Side-chain changes in a minibinder against Nosema dynein light chain

The site on Nosema dynein light chain posed a mixed chemical problem. Its exposed strand backbone needed hydrogen-bond partners, its aromatic and aliphatic side chains needed cover from water, and an adjoining helix presented polar and charged groups that would be costly to bury unpaired. All structures and effects described here were predicted, and none rested on binding measurements.

Target sequence: MSDAQSVKEDKKESKEEPKNDEPVIEFDKSKKFPEEIKEEVRKALLPMLSKPSPTTISKNLVSMLNKKFGNGWNVVTGGHFSGSFTYIEGFYTECKVKDLVISIFKIYIPQK

Starting binder sequence: QVVIPAFILNADGSLTEEPVTIVPEDGGSVEFVQELTDEDGNTVSLVTSLSRDDDGEVEMDFELLDDDDNPIPFTVKDGSFEDAVRAAVAVLRQ

Backbone model:
């Protein structure tokens, strides 16, 4: 009457322990912005966080967003800046990663 | 304070100017990327880098990238954002 499956207990079921020092990607909670798009932005940002570069961040995000969510995306990344942007309602957000601010927005592209 | 107009590439290939303002703060820099796509889906990315020099004046630098992030040669005669956008559109329409 022994059904010990210690192999099952020894299975390296590592629940992924996030490192406590991993950078937090904080979206501005006051902005209405689609959650599906935020999740894709998080996924695209994670590989860039070990050596964050404003150019790399802006370019990779714009490329991903245009491919997945239609044309008209713009990304502005910097440490210290202010801006005023025109965008489609509900398609502007900001996020912070380390000392960088990333403004993400979609502009209207008229169909003629 | 520098006002930099954004441009929208319309489906018919024309440009629509939208007001966009980006101001790097003291000691700051900022990267602004616009992806321009034509009717056939061909794409270029215009990278505008804004920073403040030692005198507090905003400097702009431009780079044009293809879909694979390869630099595309282009000439921006006056160093203005408008000329950079026109040059980028000209590359796209080739």

In the starting model, the 94-residue binder paired its second strand and the following loop with the backbone of target His80, Ser82 and Ser84, and its third strand with target Val75 and Thr77. In each round, a script changed the best design so far, called the template. All changes refer to binder residues.

1. Phe32Trp replaced a third-strand ring that lay against target Asn74 and Val76. Adding it was predicted to tighten binding, and the variant became the template. The indole kept the Val76 contact and formed a hydrogen bond to Asn74, while binder Val30 reached target Val76 and binder Asp66 made a backbone hydrogen bond with target Lys59. Tryptophan probably suited this partly polar spot because it combines a broad nonpolar face with an NH donor.

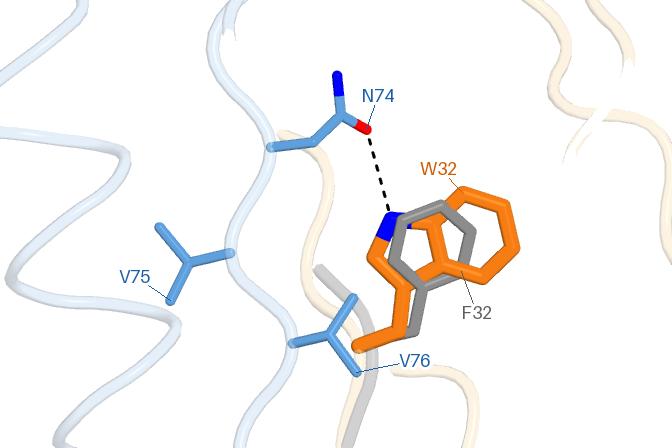
Phe32Trp is shown with the old side chain in gray, the new one in orange, and target Asn74, Val75 and Val76 in blue. Here and below, any dashes link polar atoms that lie close in one sampled model; a bond that most other predictions lack is treated as absent in the text.

2. Val23Ala shortened a second-strand residue whose backbone paired with target Ser82. Relative to the template, it seemed to leave modelled complex formation unaffected, and it was not kept. The pairing survived, although binder Asp12 lost contact with target Lys112. This position appeared to contribute mainly through its backbone.

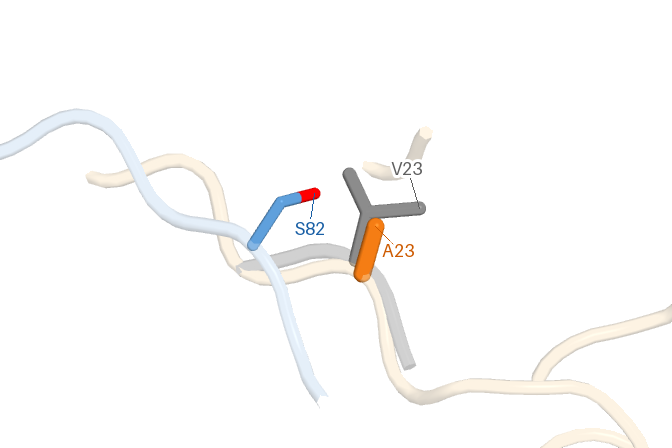
Val23Ala is shown beside target Ser82.

3. Ser29Asp placed a charge on a third-strand residue that only grazed target Thr77 through His80. With this change, computed binding came out about equal to that of the template, which was retained. The aspartate also stayed at the margin, presumably without a useful partner for its carboxylate.

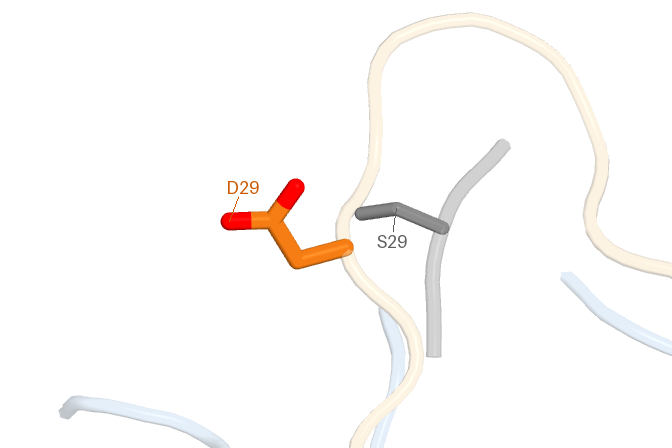
Ser29Asp is shown with no target residue near enough to be drawn.

4. Ser14Trp/Val20Gln altered the second strand, where the serine had brushed target Lys112 and the valine had rested on target Phe85. Predicted binding stayed put, and neither change was kept. Trp14 lay against target Pro110 and Lys112, while Gln20 touched target Phe85 and Phe105 and hydrogen-bonded to the backbone of target Thr86. The cost of ordering and desolvating these side chains, or the loss of the bond from binder Asp66 to target Lys59, may have offset the added contacts.

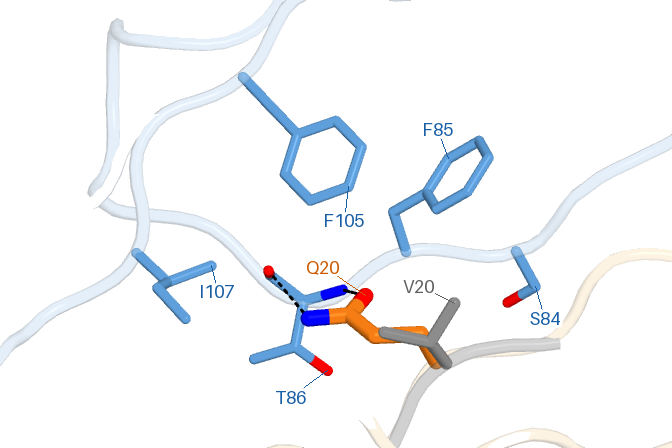
Val20Gln is shown among target Ser84, Phe85, Thr86, Phe105 and Ile107.

5. Glu18Arg/Trp32Val reversed a second-strand charge at the fringe of target Thr86 and Ile107 and removed the indole that engaged target Asn74 and Val76. As a result, predicted affinity decreased sharply, and the pair was discarded. The binder could not be placed reliably, so no new contacts could be assigned. Loss of the indole was a plausible cause, but this round did not separate the two changes.

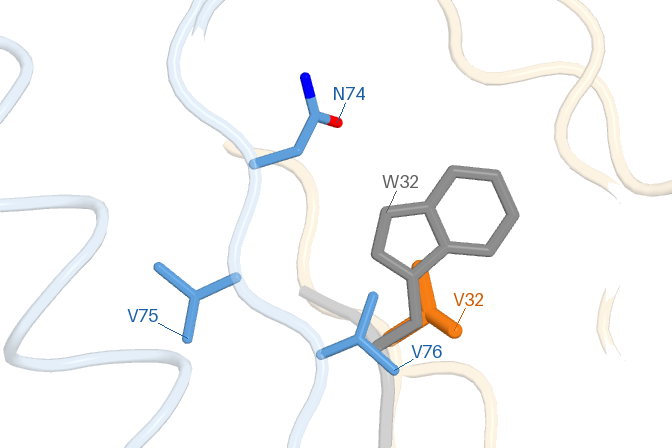
Trp32Val is shown with target Asn74, Val75 and Val76.

6. Val33His changed a third-strand residue that paired with the backbone of target Val75 and leaned on Ser58 and Lys59 of the target helix. Adding it was predicted to weaken binding, so valine stayed. Histidine kept those contacts and reached target Val62, but binder Asp12, Ser45 and Val47 lost their respective contacts with target Lys112, Lys59 and Thr55. The larger ring may have held the binder's sheet away from the helix.

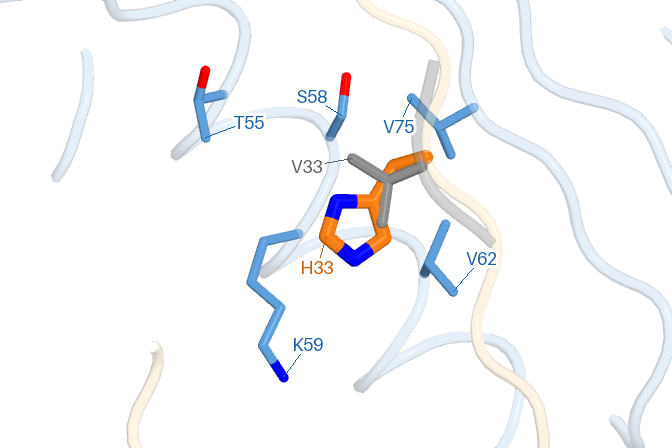
Val33His is shown with target Thr55, Ser58, Lys59, Val62 and Val75.

7. Val33Ser put a small polar residue in place of the same valine, next to target Ser58 and Lys59. Relative to the template, predicted complex formation seemed unaffected, and serine was not adopted. It preserved the pairing with target Val75 and the Ser58 contact but no longer reached Lys59, while binder Val30 gained target Thr77. The position apparently tolerated lost bulk better than added bulk.

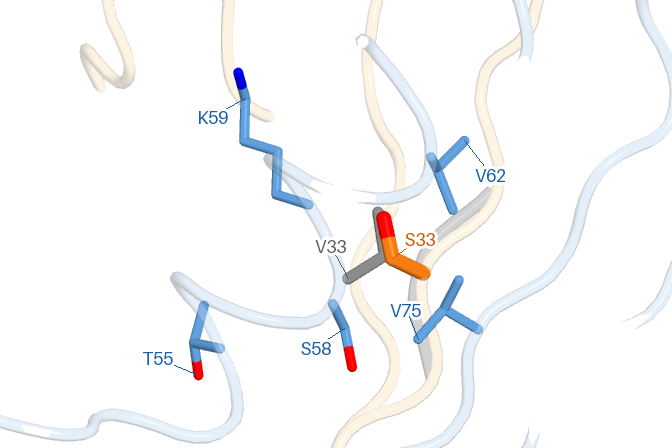
Val33Ser is shown with target Thr55, Ser58, Lys59, Val62 and Val75.

8. Asp69Tyr replaced a loop residue that formed a salt bridge with target Lys59. With it, modelled binding came out stronger than for the template, and it was carried forward. Tyrosine lay along target Thr56 and Lys59 and hydrogen-bonded to the backbone of target Asn60. Binder Glu35 and Ser45 also gained hydrogen bonds to target Ser63 and Lys59, respectively. Wider coverage of the helix may have outweighed the ion pair in this template, since salt bridges open to water often contribute little.

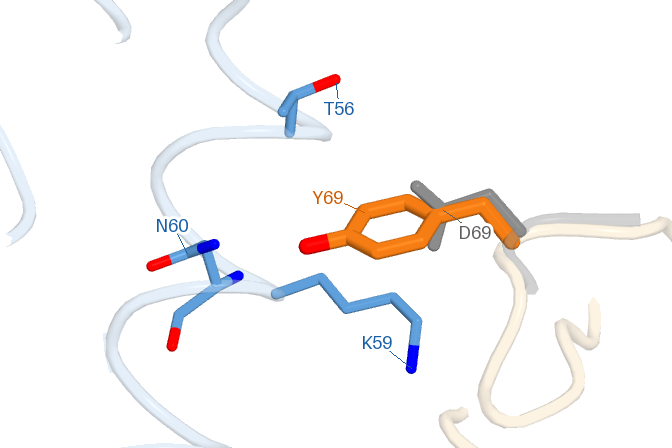
Asp69Tyr is shown beside target Thr56, Lys59 and Asn60.

9. Trp32Val, now alone, removed the ring that bonded to target Asn74 and covered target Val76. Predicted binding went down steeply, and tryptophan was retained. Valine still touched Val76 but offered Asn74 nothing. The order of tryptophan above phenylalanine, and far above valine, suggested that both ring area and the hydrogen bond mattered.

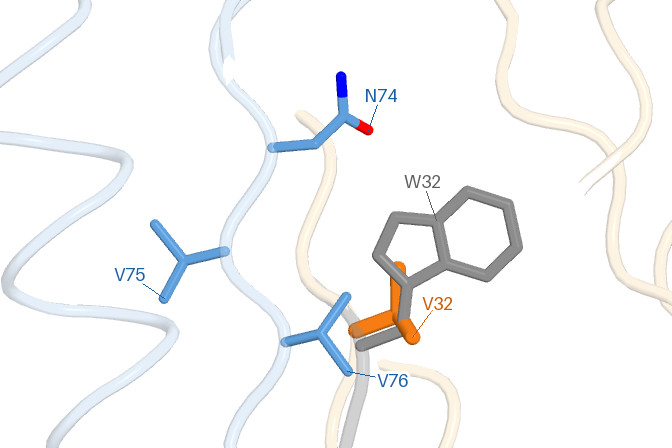
Trp32Val is shown against target Asn74, Val75 and Val76.

10. Glu25Asp/Val33Phe shortened a loop residue that touched target His80 and Phe81 and enlarged the valine facing target Ser58 and Lys59. As a result, computed affinity decreased greatly, and the template stood. No dependable bound arrangement emerged. Crowding at binder position 33 would agree with the histidine result, although the shorter acid might also have disturbed backbone pairing with His80.

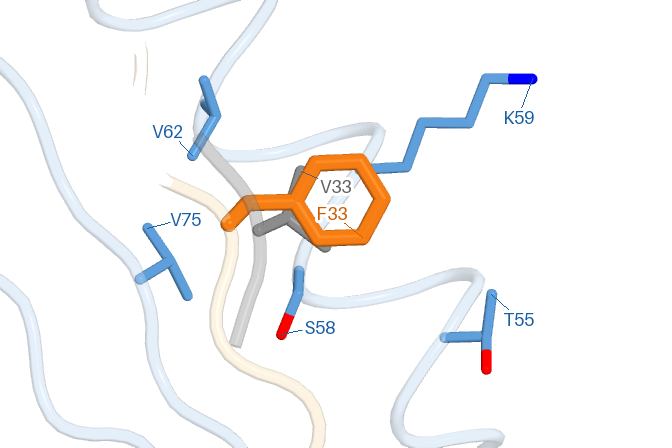
Val33Phe is shown with target Thr55, Ser58, Lys59, Val62 and Val75.

11. Tyr69Ile exchanged the ring that met target Thr56, Lys59 and Asn60 for a branched aliphatic group. Adding it was predicted to make binding no different, and tyrosine remained. Isoleucine touched only Lys59, which gained a salt bridge to binder Glu35 and lost its bond to binder Asp66. The tyrosine hydrogen bond thus seemed dispensable, perhaps because the new ion pair compensated.

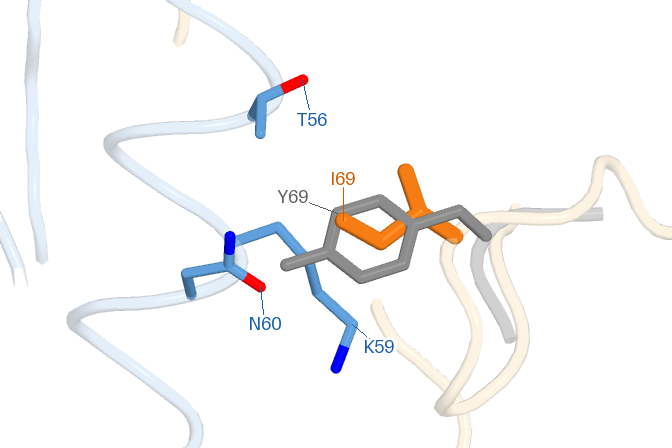
Tyr69Ile is shown beside target Thr56, Lys59 and Asn60.

12. Gln34Glu/Leu65Val charged a third-strand residue that skimmed target Asn74 and shortened a fifth-strand residue resting on target Lys59. Relative to the template, the pair seemed to disfavor complex formation in the model and was dropped. Glu34 remained peripheral, and Val65 scarcely reached Lys59. Binder Ser45, Asp66 and Tyr69 all lost hydrogen bonds to the target helix. Looser packing around the lysine was a likely cause, though the added charge could not be excluded.

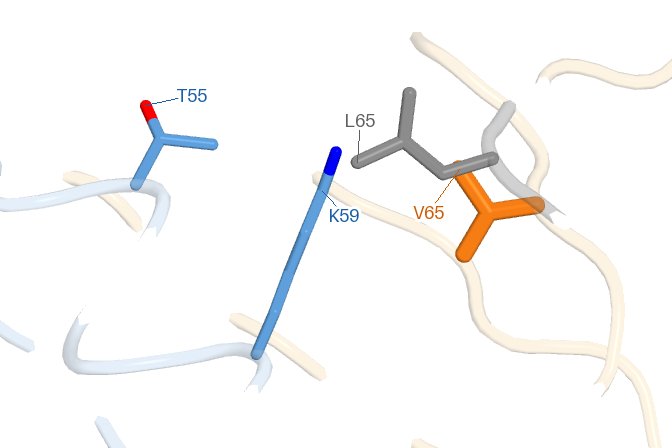
Leu65Val is shown with target Thr55 and Lys59.

13. Ile8Phe altered a first-strand residue in contact with target Ile107. With this change, predicted binding came out stronger, giving a new template. Phenylalanine kept the same partner, binder Asn10 gained target Pro110, and binder Ile22 lost target Val76. The ring may have covered this nonpolar patch more fully, but the contacts gave no clear explanation.

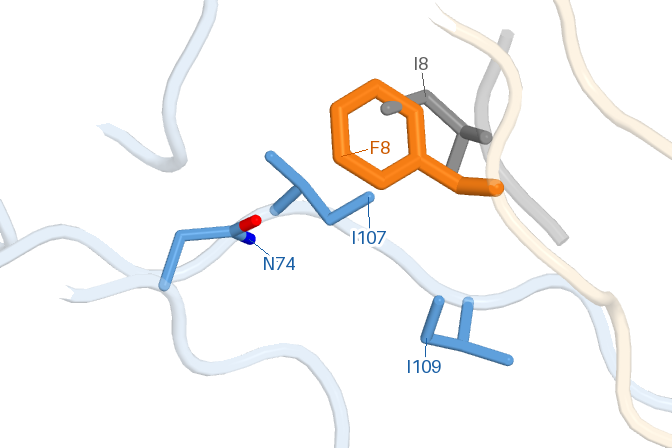
Ile8Phe is shown with target Asn74, Ile107 and Ile109.

14. Pro5Ser/Tyr69Asp replaced a first-strand proline with no persistent target contact and the tyrosine lying on target Thr56 and Lys59. Computed binding stayed put, and the template was unchanged. Ser5 made no lasting contact, and Asp69 restored the salt bridge to Lys59. The first strand also shifted, bringing binder Ala6 onto target Phe105 and Ile107. Given round 8, either the serine offset a loss or the advantage of tyrosine depended on the surrounding sequence.

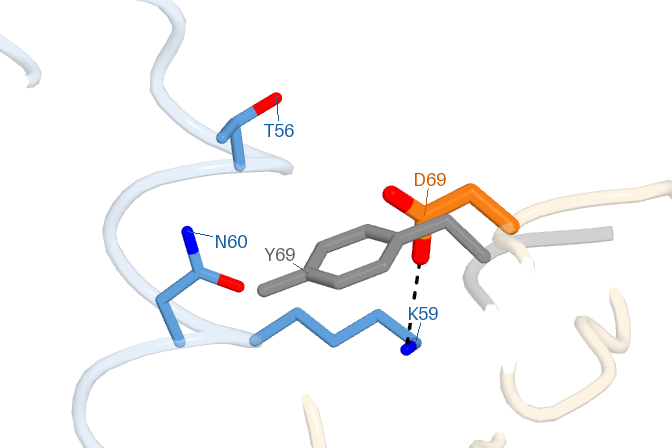
Tyr69Asp is shown beside target Thr56, Lys59 and Asn60.

15. Asp26Pro/Asp54Pro replaced two loop aspartates, neither of which touched the target consistently. As a result, predicted affinity increased, and both changes entered the template. The prolines added no contacts that could explain the gain. Stiffer loops or reduced negative charge might have helped, and neither change could be credited alone.

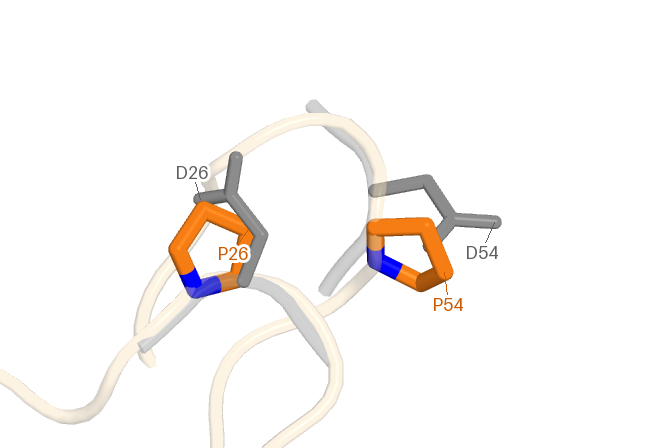
Asp26Pro/Asp54Pro is shown with no target residue close enough to appear.

16. Val30Leu/Trp32Val enlarged a third-strand residue nestled among target Val76, Thr77, Gly78 and Phe81 and shrank the one engaging target Asn74 and Val76. Adding the pair was predicted to make binding much weaker, and it was rejected. Leu30 kept only Val76 and Phe81, Val32 lacked the Asn74 bond, and binder Glu31 lost its backbone hydrogen bond with target Ser58. As round 9 suggested, losing the indole was probably sufficient, and extra bulk nearby did not make up for it.

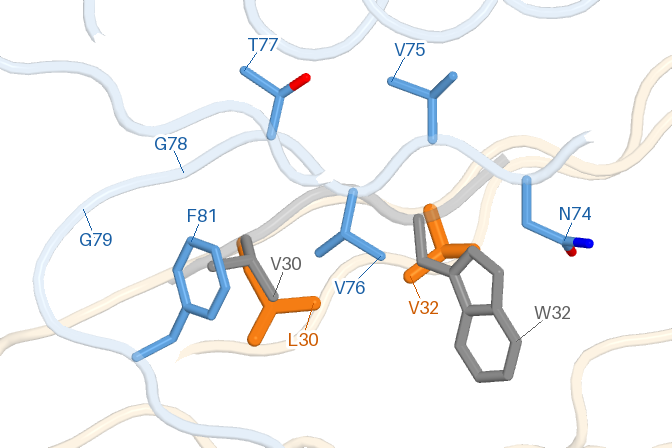
Val30Leu/Trp32Val is shown with target Asn74 through Gly79 and Phe81.

17. Gln34Tyr/Thr48Ile changed a residue in glancing contact with target Val62, Trp73 and Asn74, together with a fourth-strand residue that had no stable target contact. Relative to the template, the pair seemed to favor modelled complex formation and was kept. Tyr34 only grazed Trp73 and Asn74, and Ile48 made no lasting contact, so the interface did not account for the result. Both residues suit β-strands, and either might have steadied the binder's sheet.

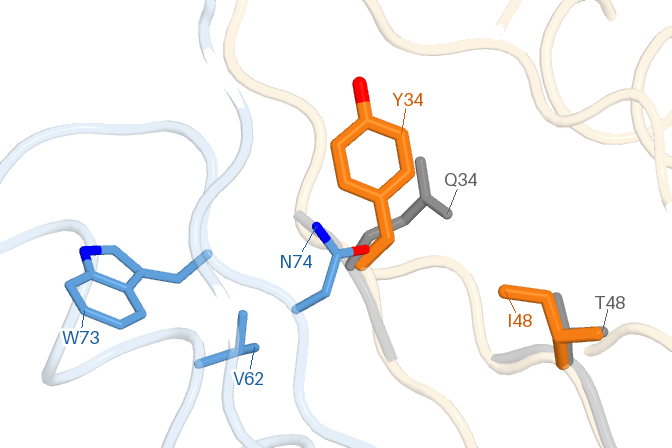
Gln34Tyr/Thr48Ile is shown with target Val62, Trp73 and Asn74.

The best design overall came from round 17 and carried Ile8Phe/Asp26Pro/Phe32Trp/Gln34Tyr/Thr48Ile/Asp54Pro/Asp69Tyr. It was predicted to bind far better than the starting binder, and its interface was modelled with confidence.

Final binder sequence: QVVIPAFFLNADGSLTEEPVTIVPEPGGSVEWVYELTDEDGNTVSLVISLSRDPDGEVEMDFELLDDDYNPIPFTVKDGSFEDAVRAAVAVLRQ

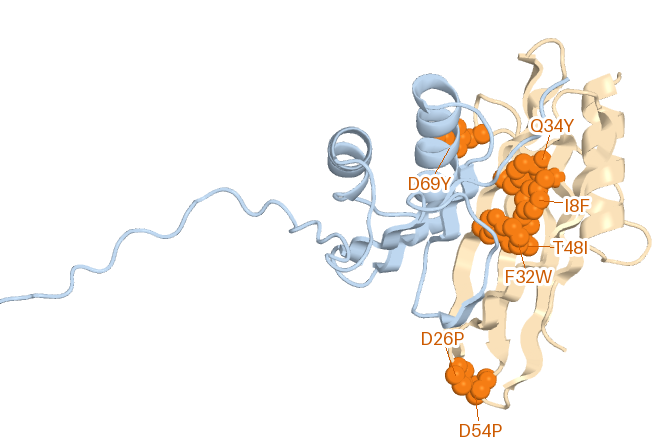
The final complex is shown with the target in pale blue, the binder in pale orange, and the side chains that differ from the start as orange spheres.

Taken together, the predictions favored a binder that paired its backbone with the target's strands through positions 21, 23, 25, 29, 31 and 33. On that framework, binder Val20, Ile22 and Val30 gave nonpolar cover to target Phe85, Phe81 and Val76, while binder Glu31 and Glu35 hydrogen-bonded to the helix. The clearest preference was for tryptophan at binder position 32, spanning target Asn74 and Val76. Position 8 favored phenylalanine over isoleucine, and position 33 suited a small residue such as valine or serine.

Around target Lys59, the favored models retained binder Ser45, Leu65 and Asp66, with tyrosine or isoleucine at position 69, although aspartate did as well there in one combination. Binder Pro26 with Pro54, and Tyr34 with Ile48, were favored as pairs despite little or no target contact. The predictions argued against valine at position 32, rings at position 33, and a shortened residue 65 combined with an acidic residue 34, and they showed no net benefit from jointly enlarging residues 14 and 20.